The target is a phage protein.

Target sequence: MAERFRKKPVVIEARQTGVNYDIDCEILAWSGGKLRHPDETEPNELFVIPTLEGQMVVSIGDWVIQGVKGEFYPCKPDIFEQTYEKEN

Starting minibinder sequence: MAERPEEIDEEELERLARELARAKTYTERMRALAEIGRYLGVPGGLLAAIKEKAGEVAREAIRKLIRILERELEKGGDSEDLRQIIRALQKVLQ

Predicted starting complex, target first:
């Protein structure tokens, strides 16, 4: 029989892409992201983030999150708004 | 393999600047700016170069970039996005 658990709350760092070009370039560098060849890119793709599961596409407006272990991954803006709130 | 340049190849900077001036979409402009930043060795974009007091080579390259972009603006029709980029670069150098 499965047991029920509640995930411990954590504080993460995140930055949203699509605000302006220089911020997006900072996020690219901060996340260790890479630019793919234009022939290989998806629509609205800014860059990709290498992860253990492969390359994840960051599209315009996506958030880039730095997890508690220092790993970077993208998050769709609607999911981010449902999942996170600003830390005071 | 890209290395931080000790001297700027003006032909390569000209090519990168023309790609930026020709970009038509947000993603094309962002990517062109990122390629310029990578070439100049200024991670985090061109504005970060000023915040980190990037070396004299990078600042001189940014001045050359502005001149090239102004030339491209004069040749083509009006481009508000290109004018905004030029103004941002000028402000960064001040």
């Amino acid at each position: 029989m499965a047991e029920r658990f509640r995930k411990k709350p954590v504080v993460i760092e995140a930055r949203q892409t699509g605000v302006n070009y220089d911020i997006d370039c900072e996020i690219l560098a901060w996340s260790g992201g890479k630019l793919r060849h234009p022939d290989e890119t998806e629509p609205n793709e800014l860059f990709v983030i290498p992860t253990l599961e492969g390359q994840m596409v960051v599209s315009i407006g996506d958030w880039v999150i730095q997890g508690v272990k220092g790993e970077f991954y993208p998050c769709k803006p609607d999911i981010f708004e449902q999942t996170y709130e600003k830390e005071n | 393999m890209a290395e931080r340049p000790e001297e700027i190849d003006e032909e390569e900077l000209e090519r990168l600047a023309r790609e930026l001036a020709r970009a038509k979409t947000y993603t094309e402009r962002m990517r062109a700016l990122a390629e310029i930043g990578r070439y100049l060795g200024v991670p985090g974009g061109l504005l970060a170069a000023i915040k980190e007091k990037a070396g004299e080579v990078a600042r001189e390259a940014i001045r050359k970039l502005i001149r090239i972009l102004e030339r491209e603006l004069e040749k083509g029709g009006d481009s508000e996005d290109l004018r905004q980029i030029i103004r941002a670069l000028q402000k960064v150098l001040q």

Nothing here comes from a binding experiment; every structure and outcome is a computed prediction.

The first design makes the swaps T27Y and G44K in the starting binder, our initial baseline. T27, in helix 2, lies against target N44, L46 and I60, while the loop residue G44 grazes target D22, C25, E26 and A29. The pair is predicted to bind worse. Y27 hydrogen-bonds to target N44 and K44 forms a backbone hydrogen bond with target E26, but binder M30, R31 and E35 each lose a contact, which may outweigh the gains. The swaps are dropped, since only an improvement replaces the baseline.

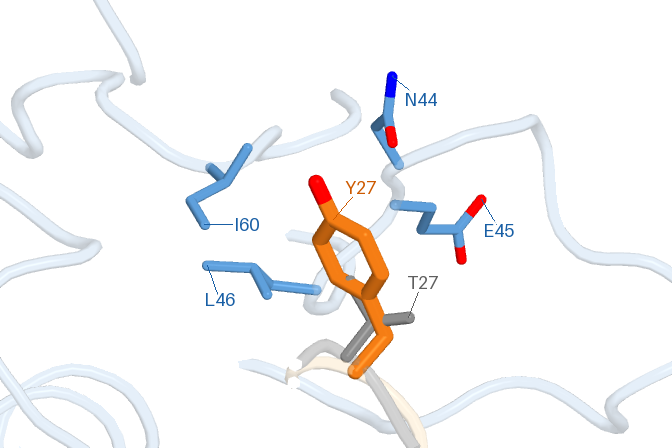
T27Y beside target N44, E45, L46 and I60, with the old side chain gray, the new one orange and target residues blue. Only one of the repeated predictions is pictured each time, with dashes for its possible hydrogen bonds; the text counts only contacts that most of the models share.

Next come R31A and E35Q, both in helix 2. Both original residues touch target L35, and R31 also hydrogen-bonds to the backbone of target R36. The change is computed to be unfavorable. A31 hardly reaches L35, Q35 makes no lasting contact, and binder M30 loses target L28 and F47. Removing arginine's reach is a plausible cause, though the swaps are not tested separately.

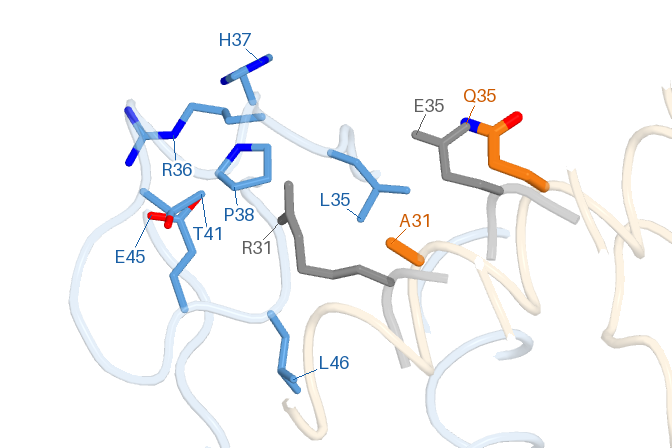
R31A and E35Q near target L35, R36 and P38.

Another design combines T27Y, R31I and L47D. T27 sits by target N44 and R31 by target L35 and R36, while L47, in helix 3, rests on target D22 and bonds to it through the backbone. By the model, this design is far less likely to bind. It cannot be placed reliably, so we can only infer that an aspartate beside D22 and the missing arginine may both hurt.

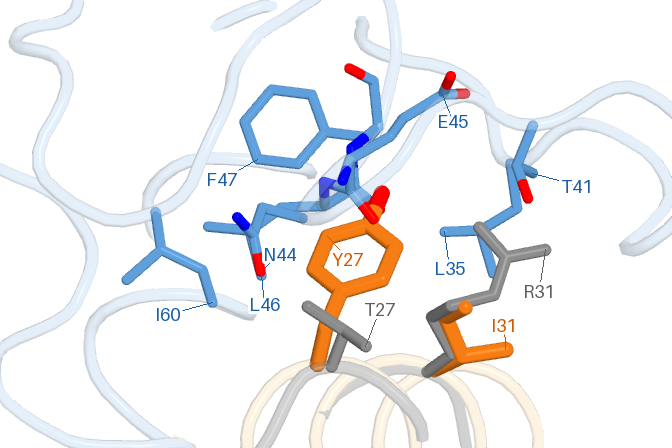
T27Y and R31I laid onto the baseline's pose, near target L35, N44 and L46.

Now consider Y26R, G45R and L47Y. Y26, in helix 2, nestles among target G18, N20, Y21, D24, L46 and I60, hydrogen-bonding to D24 and to the backbone of N20 and Y21. Binder G45, in a loop, brushes target D22 and C25, and L47 contacts D22. Predicted binding is far worse, and no dependable complex emerges. A flexible, charged arginine probably substitutes poorly for the flat ring, although any of the swaps could contribute.

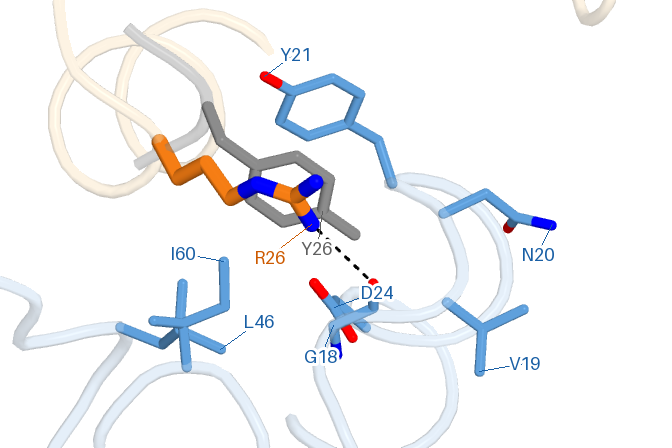
Y26R among target N20, Y21, D24 and I60.

Y26F removes the hydroxyl from that tyrosine beside target D24, and comes with K51M at a helix 3 position lacking steady contact. The swaps are expected to reduce affinity sharply, and the binding geometry becomes uncertain. Phenylalanine keeps the ring, so hydrogen bonding by the hydroxyl may be important, though an effect of K51M cannot be excluded.

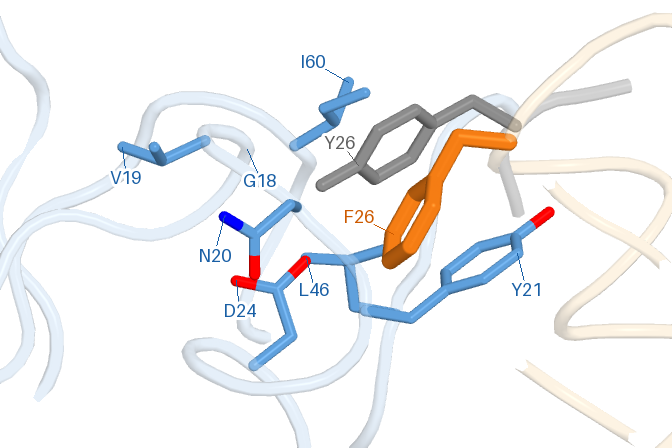
Y26F with target G18, N20, Y21 and D24.

The next design carries Y26S, R31L and G44Y. The old residues respectively fill the site around target Y21, reach target L35 and R36, and skim the target helix near C25. The result is computed to be strongly unfavorable, with no trustworthy pose. Serine has a hydroxyl but is probably too short to put it where tyrosine does, and leucine's side chain cannot hydrogen-bond.

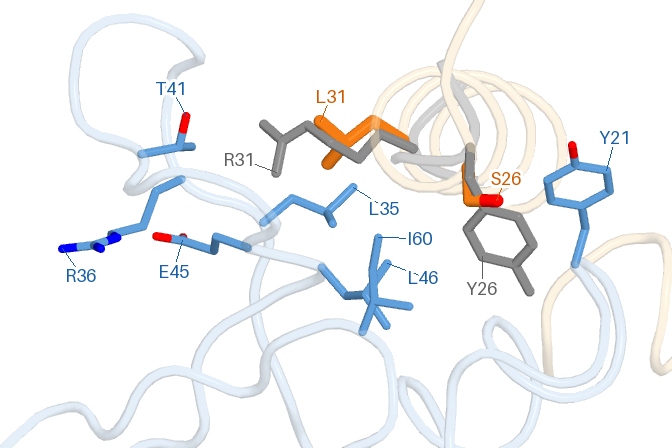
Y26S and R31L superposed on the baseline's pose, with target Y21, L35 and R36.

Y26E and L33I alter two helix 2 residues that both lean on target Y21. This binder is predicted to bind much more weakly, and its position on the target is unresolved. A likely reason is that glutamate gives up the ring and brings negative charge close to target D24.

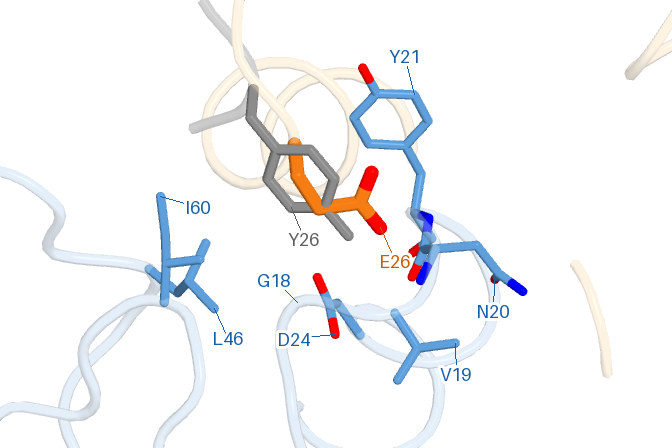
Y26E placed on the baseline's pose, near target Y21, D24 and L46.

R38I, in helix 2, and Q90K, in helix 5, replace residues with no regular target contact. The design is predicted to bind better and becomes the baseline. Neither new residue engages the target. Elsewhere, binder T27 gains target E45, while M30 loses target F47 and E35 loses target L35. These shifts do not explain the improvement.

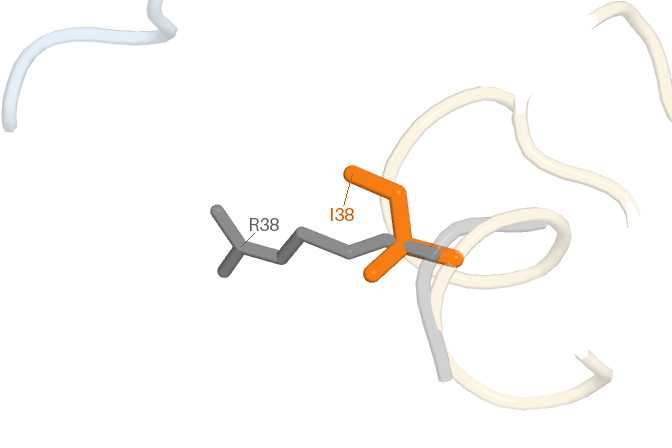
R38I, with no target residue close enough to draw.

On this baseline come T27R, R31F and I50Q. T27 now touches target N44, E45 and L46. R31 lies against target L35 and L46 and bonds to the backbone of target R36 and L46, while I50, in helix 3, has no stable contact. A large drop in affinity is expected. R27 bonds to the backbone of target R36 and E45, and F31 keeps only L35. Binder L47 and A48 lose their backbone bonds to target D22, suggesting that helix 3 is less well seated.

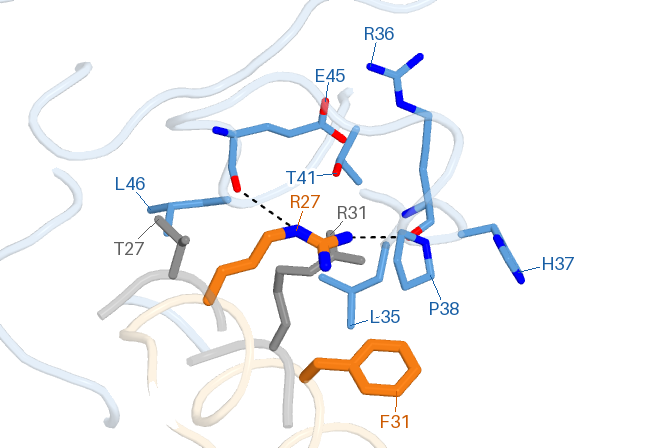
T27R and R31F facing target L35, R36, T41 and E45.

Y26E and L33I, at positions touching target Y21, are then joined by P43Y, which replaces a loop proline just within reach of target C25 and A29. The model finds binding far less likely and gives no reliable arrangement. Losing the tyrosine is again the probable cause.

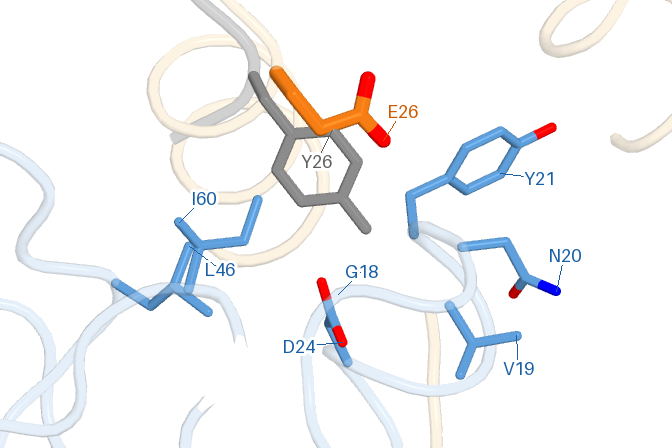
Y26E surrounded by target N20, Y21, D24 and I60.

Y26Q and P43R put a neutral amide in the site beside target D24 and a positive charge in the loop near target A29. Binding is predicted to be far worse, with no clear pose. Since glutamine is uncharged, repulsion alone is unlikely to account for the results at position 26. A need for both ring and hydroxyl would fit them all.

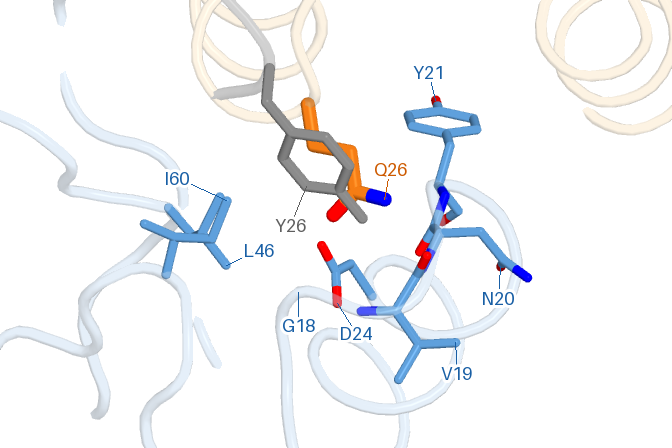
Y26Q next to target G18, Y21, D24 and L46.

Take T27R, M30F and A49L together. T27 contacts the target stretch from N44 to L46; M30, in helix 2, lies on target Y21, D24, C25, L28 and L46; and A49, in helix 3, has no persistent partner. Predicted binding is about the same, so the baseline stays. F30 loses Y21 but adds target L35 and F47, and R27 bonds to target T41 and the E45 backbone. Binder R31 and G44 each lose a hydrogen bond, so gains and losses may cancel.

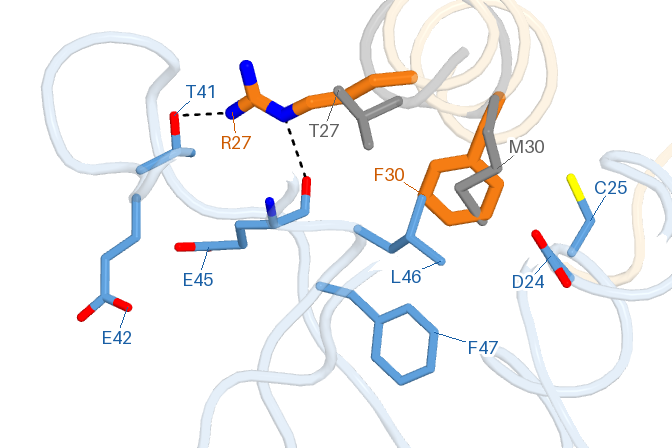
M30F and T27R with target C25, T41, E45 and F47.

R29K and L33I both concern target Y21, which the two original helix 2 residues touch and to which R29 hydrogen-bonds. The pair is computed to be roughly neutral and is not kept. Both new side chains still meet Y21, without the hydrogen bond, suggesting that this bond contributes little.

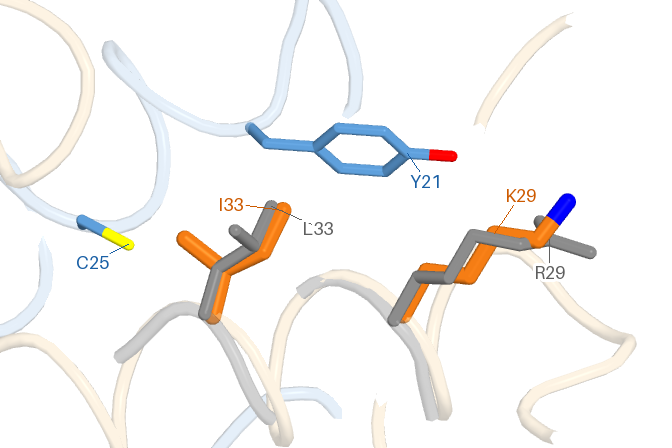
L33I and R29K beside target Y21 and C25.

The following design pairs T27Y, next to target N44 and E45, with A48N. A48, in helix 3, touches target D22 and bonds to it through the backbone. This design is predicted to bind much more weakly. Y27 bonds to the backbone of target R36, and N48 to target E26 instead of D22. Binder Y26 and R31 each lose a bond to the target backbone, so the larger side chains may disturb the original fit.

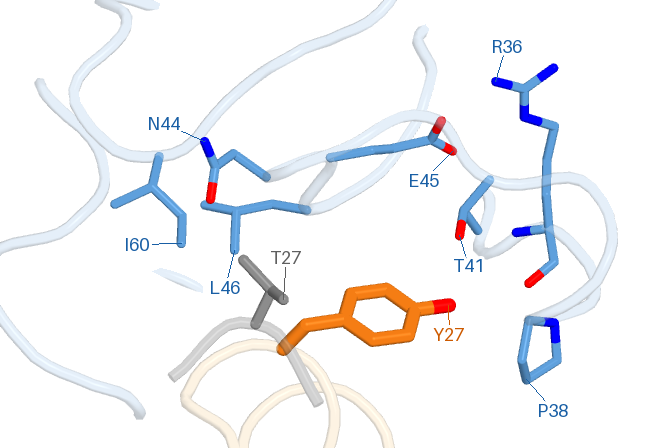
T27Y near target R36, T41, E45 and L46.

R31L and L47Y change the arginine that bonds to the target backbone at R36 and L46, and the leucine on target D22. They are computed to be highly unfavorable, leaving the complex poorly defined. The loss of arginine's hydrogen bonds may be responsible, as may the bulk of tyrosine.

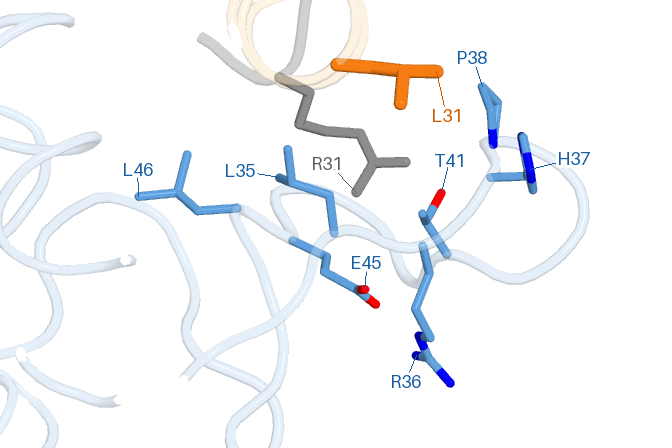
R31L opposite target L35, R36 and L46.

R31M replaces the same arginine by target R36, while D81M changes a helix 5 residue that only grazes target Y21. The design is much less likely to bind, by the model, and has no credible pose. Methionine is long and flexible, so reach alone seems insufficient at position 31, although D81M may share the blame.

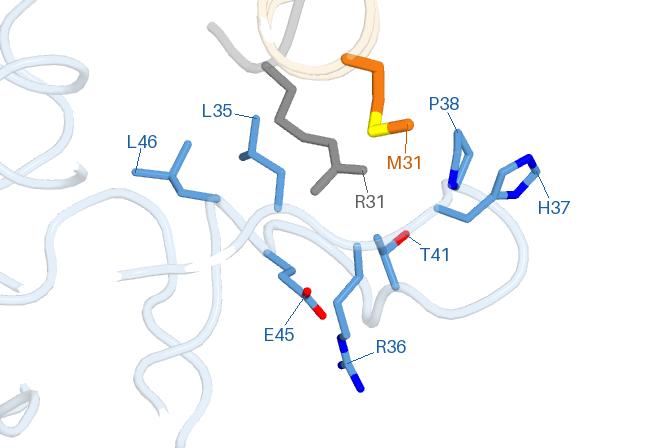
R31M with target L35, R36, P38 and L46.

Next are T27S, R29M and D81E. T27 lies along target N44 to L46, R29 bonds to target Y21, and D81 sits at the edge of that tyrosine. Expected affinity is essentially unchanged, and the baseline stands. S27 touches target N44 and I60, M29 rests on Y21, and E81 remains marginal. Position 29 apparently can do without its charge if packing is preserved.

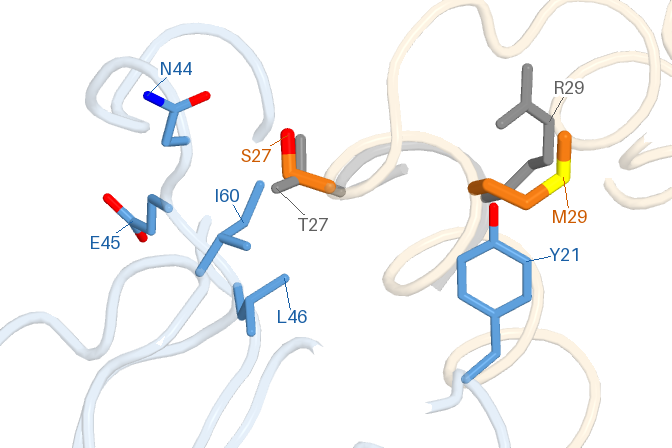
T27S and R29M alongside target Y21, N44 and I60.

Another design brings together M30F, L47K and A58Q. M30 covers the patch around target C25 and L28, L47 touches and bonds to target D22, and A58, in helix 4, has no sustained contact. The design is predicted to bind more tightly and becomes the baseline. F30 contacts target D24, C25, L28, L46 and F47, K47 lies against D22 without the backbone bond, and binder R31 gains target P38 but loses its bond to target L46. The ring may fill the largely hydrophobic patch better, and lysine may complement the acidic D22, but no swap can be credited alone.

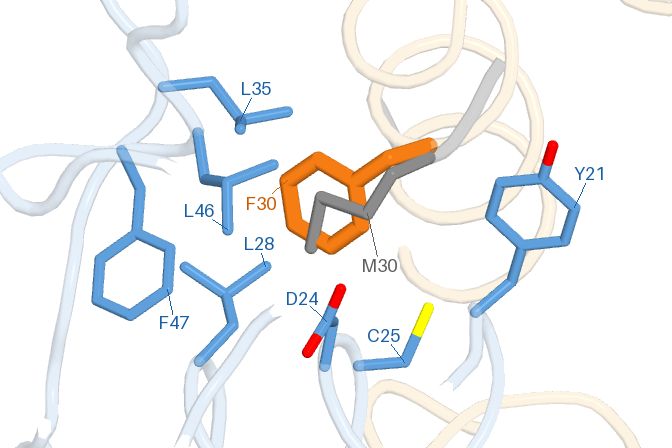
M30F among target D24, C25, L28, L46 and F47.

This design is the best overall. It carries M30F, R38I, L47K, A58Q and Q90K, has a confidently modelled interface, and is predicted to bind far better than the start.

Final sequence: MAERPEEIDEEELERLARELARAKTYTERFRALAEIGIYLGVPGGLKAAIKEKAGEVQREAIRKLIRILERELEKGGDSEDLRQIIRALKKVLQ

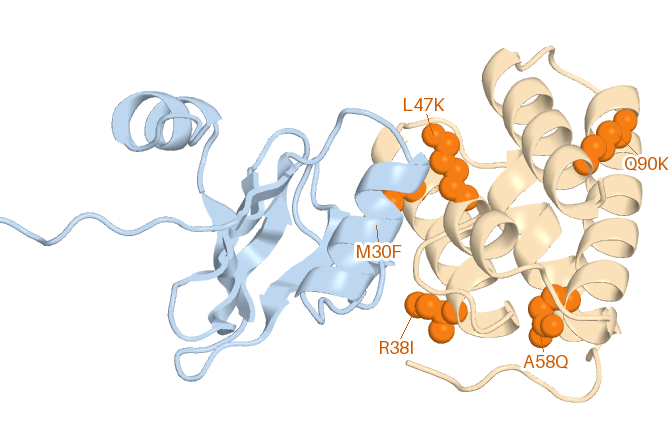
The whole final complex, with the target pale blue, the binder pale orange and side chains that differ from the start as orange spheres.

For this target, the predictions favor an interface carried by binder helix 2, especially positions 26, 30 and 31. Position 26 favors tyrosine, which combines ring packing with hydrogen bonds to target D24 and the N20 backbone. Position 31 favors arginine, which lies along target L35 and P38 and bonds to the R36 backbone. Every design replacing either residue is predicted to bind worse, though each also contains other swaps. Position 30 suits a large hydrophobic side chain, methionine or phenylalanine, against target C25, L28, L46 and F47.

Around this core, binder positions 29 and 33 appear to need mainly packing against target Y21: arginine, lysine or methionine serves at 29, and leucine or isoleucine at 33. Position 27 accepts threonine or serine, while arginine gives mixed results. Binder residues 46 to 48, in helix 3, meet target D22, with leucine or lysine suitable at 47. The predictions argue against replacing Y26 or R31 and, more tentatively, against tyrosine at 27, aspartate or tyrosine at 47, and asparagine at 48.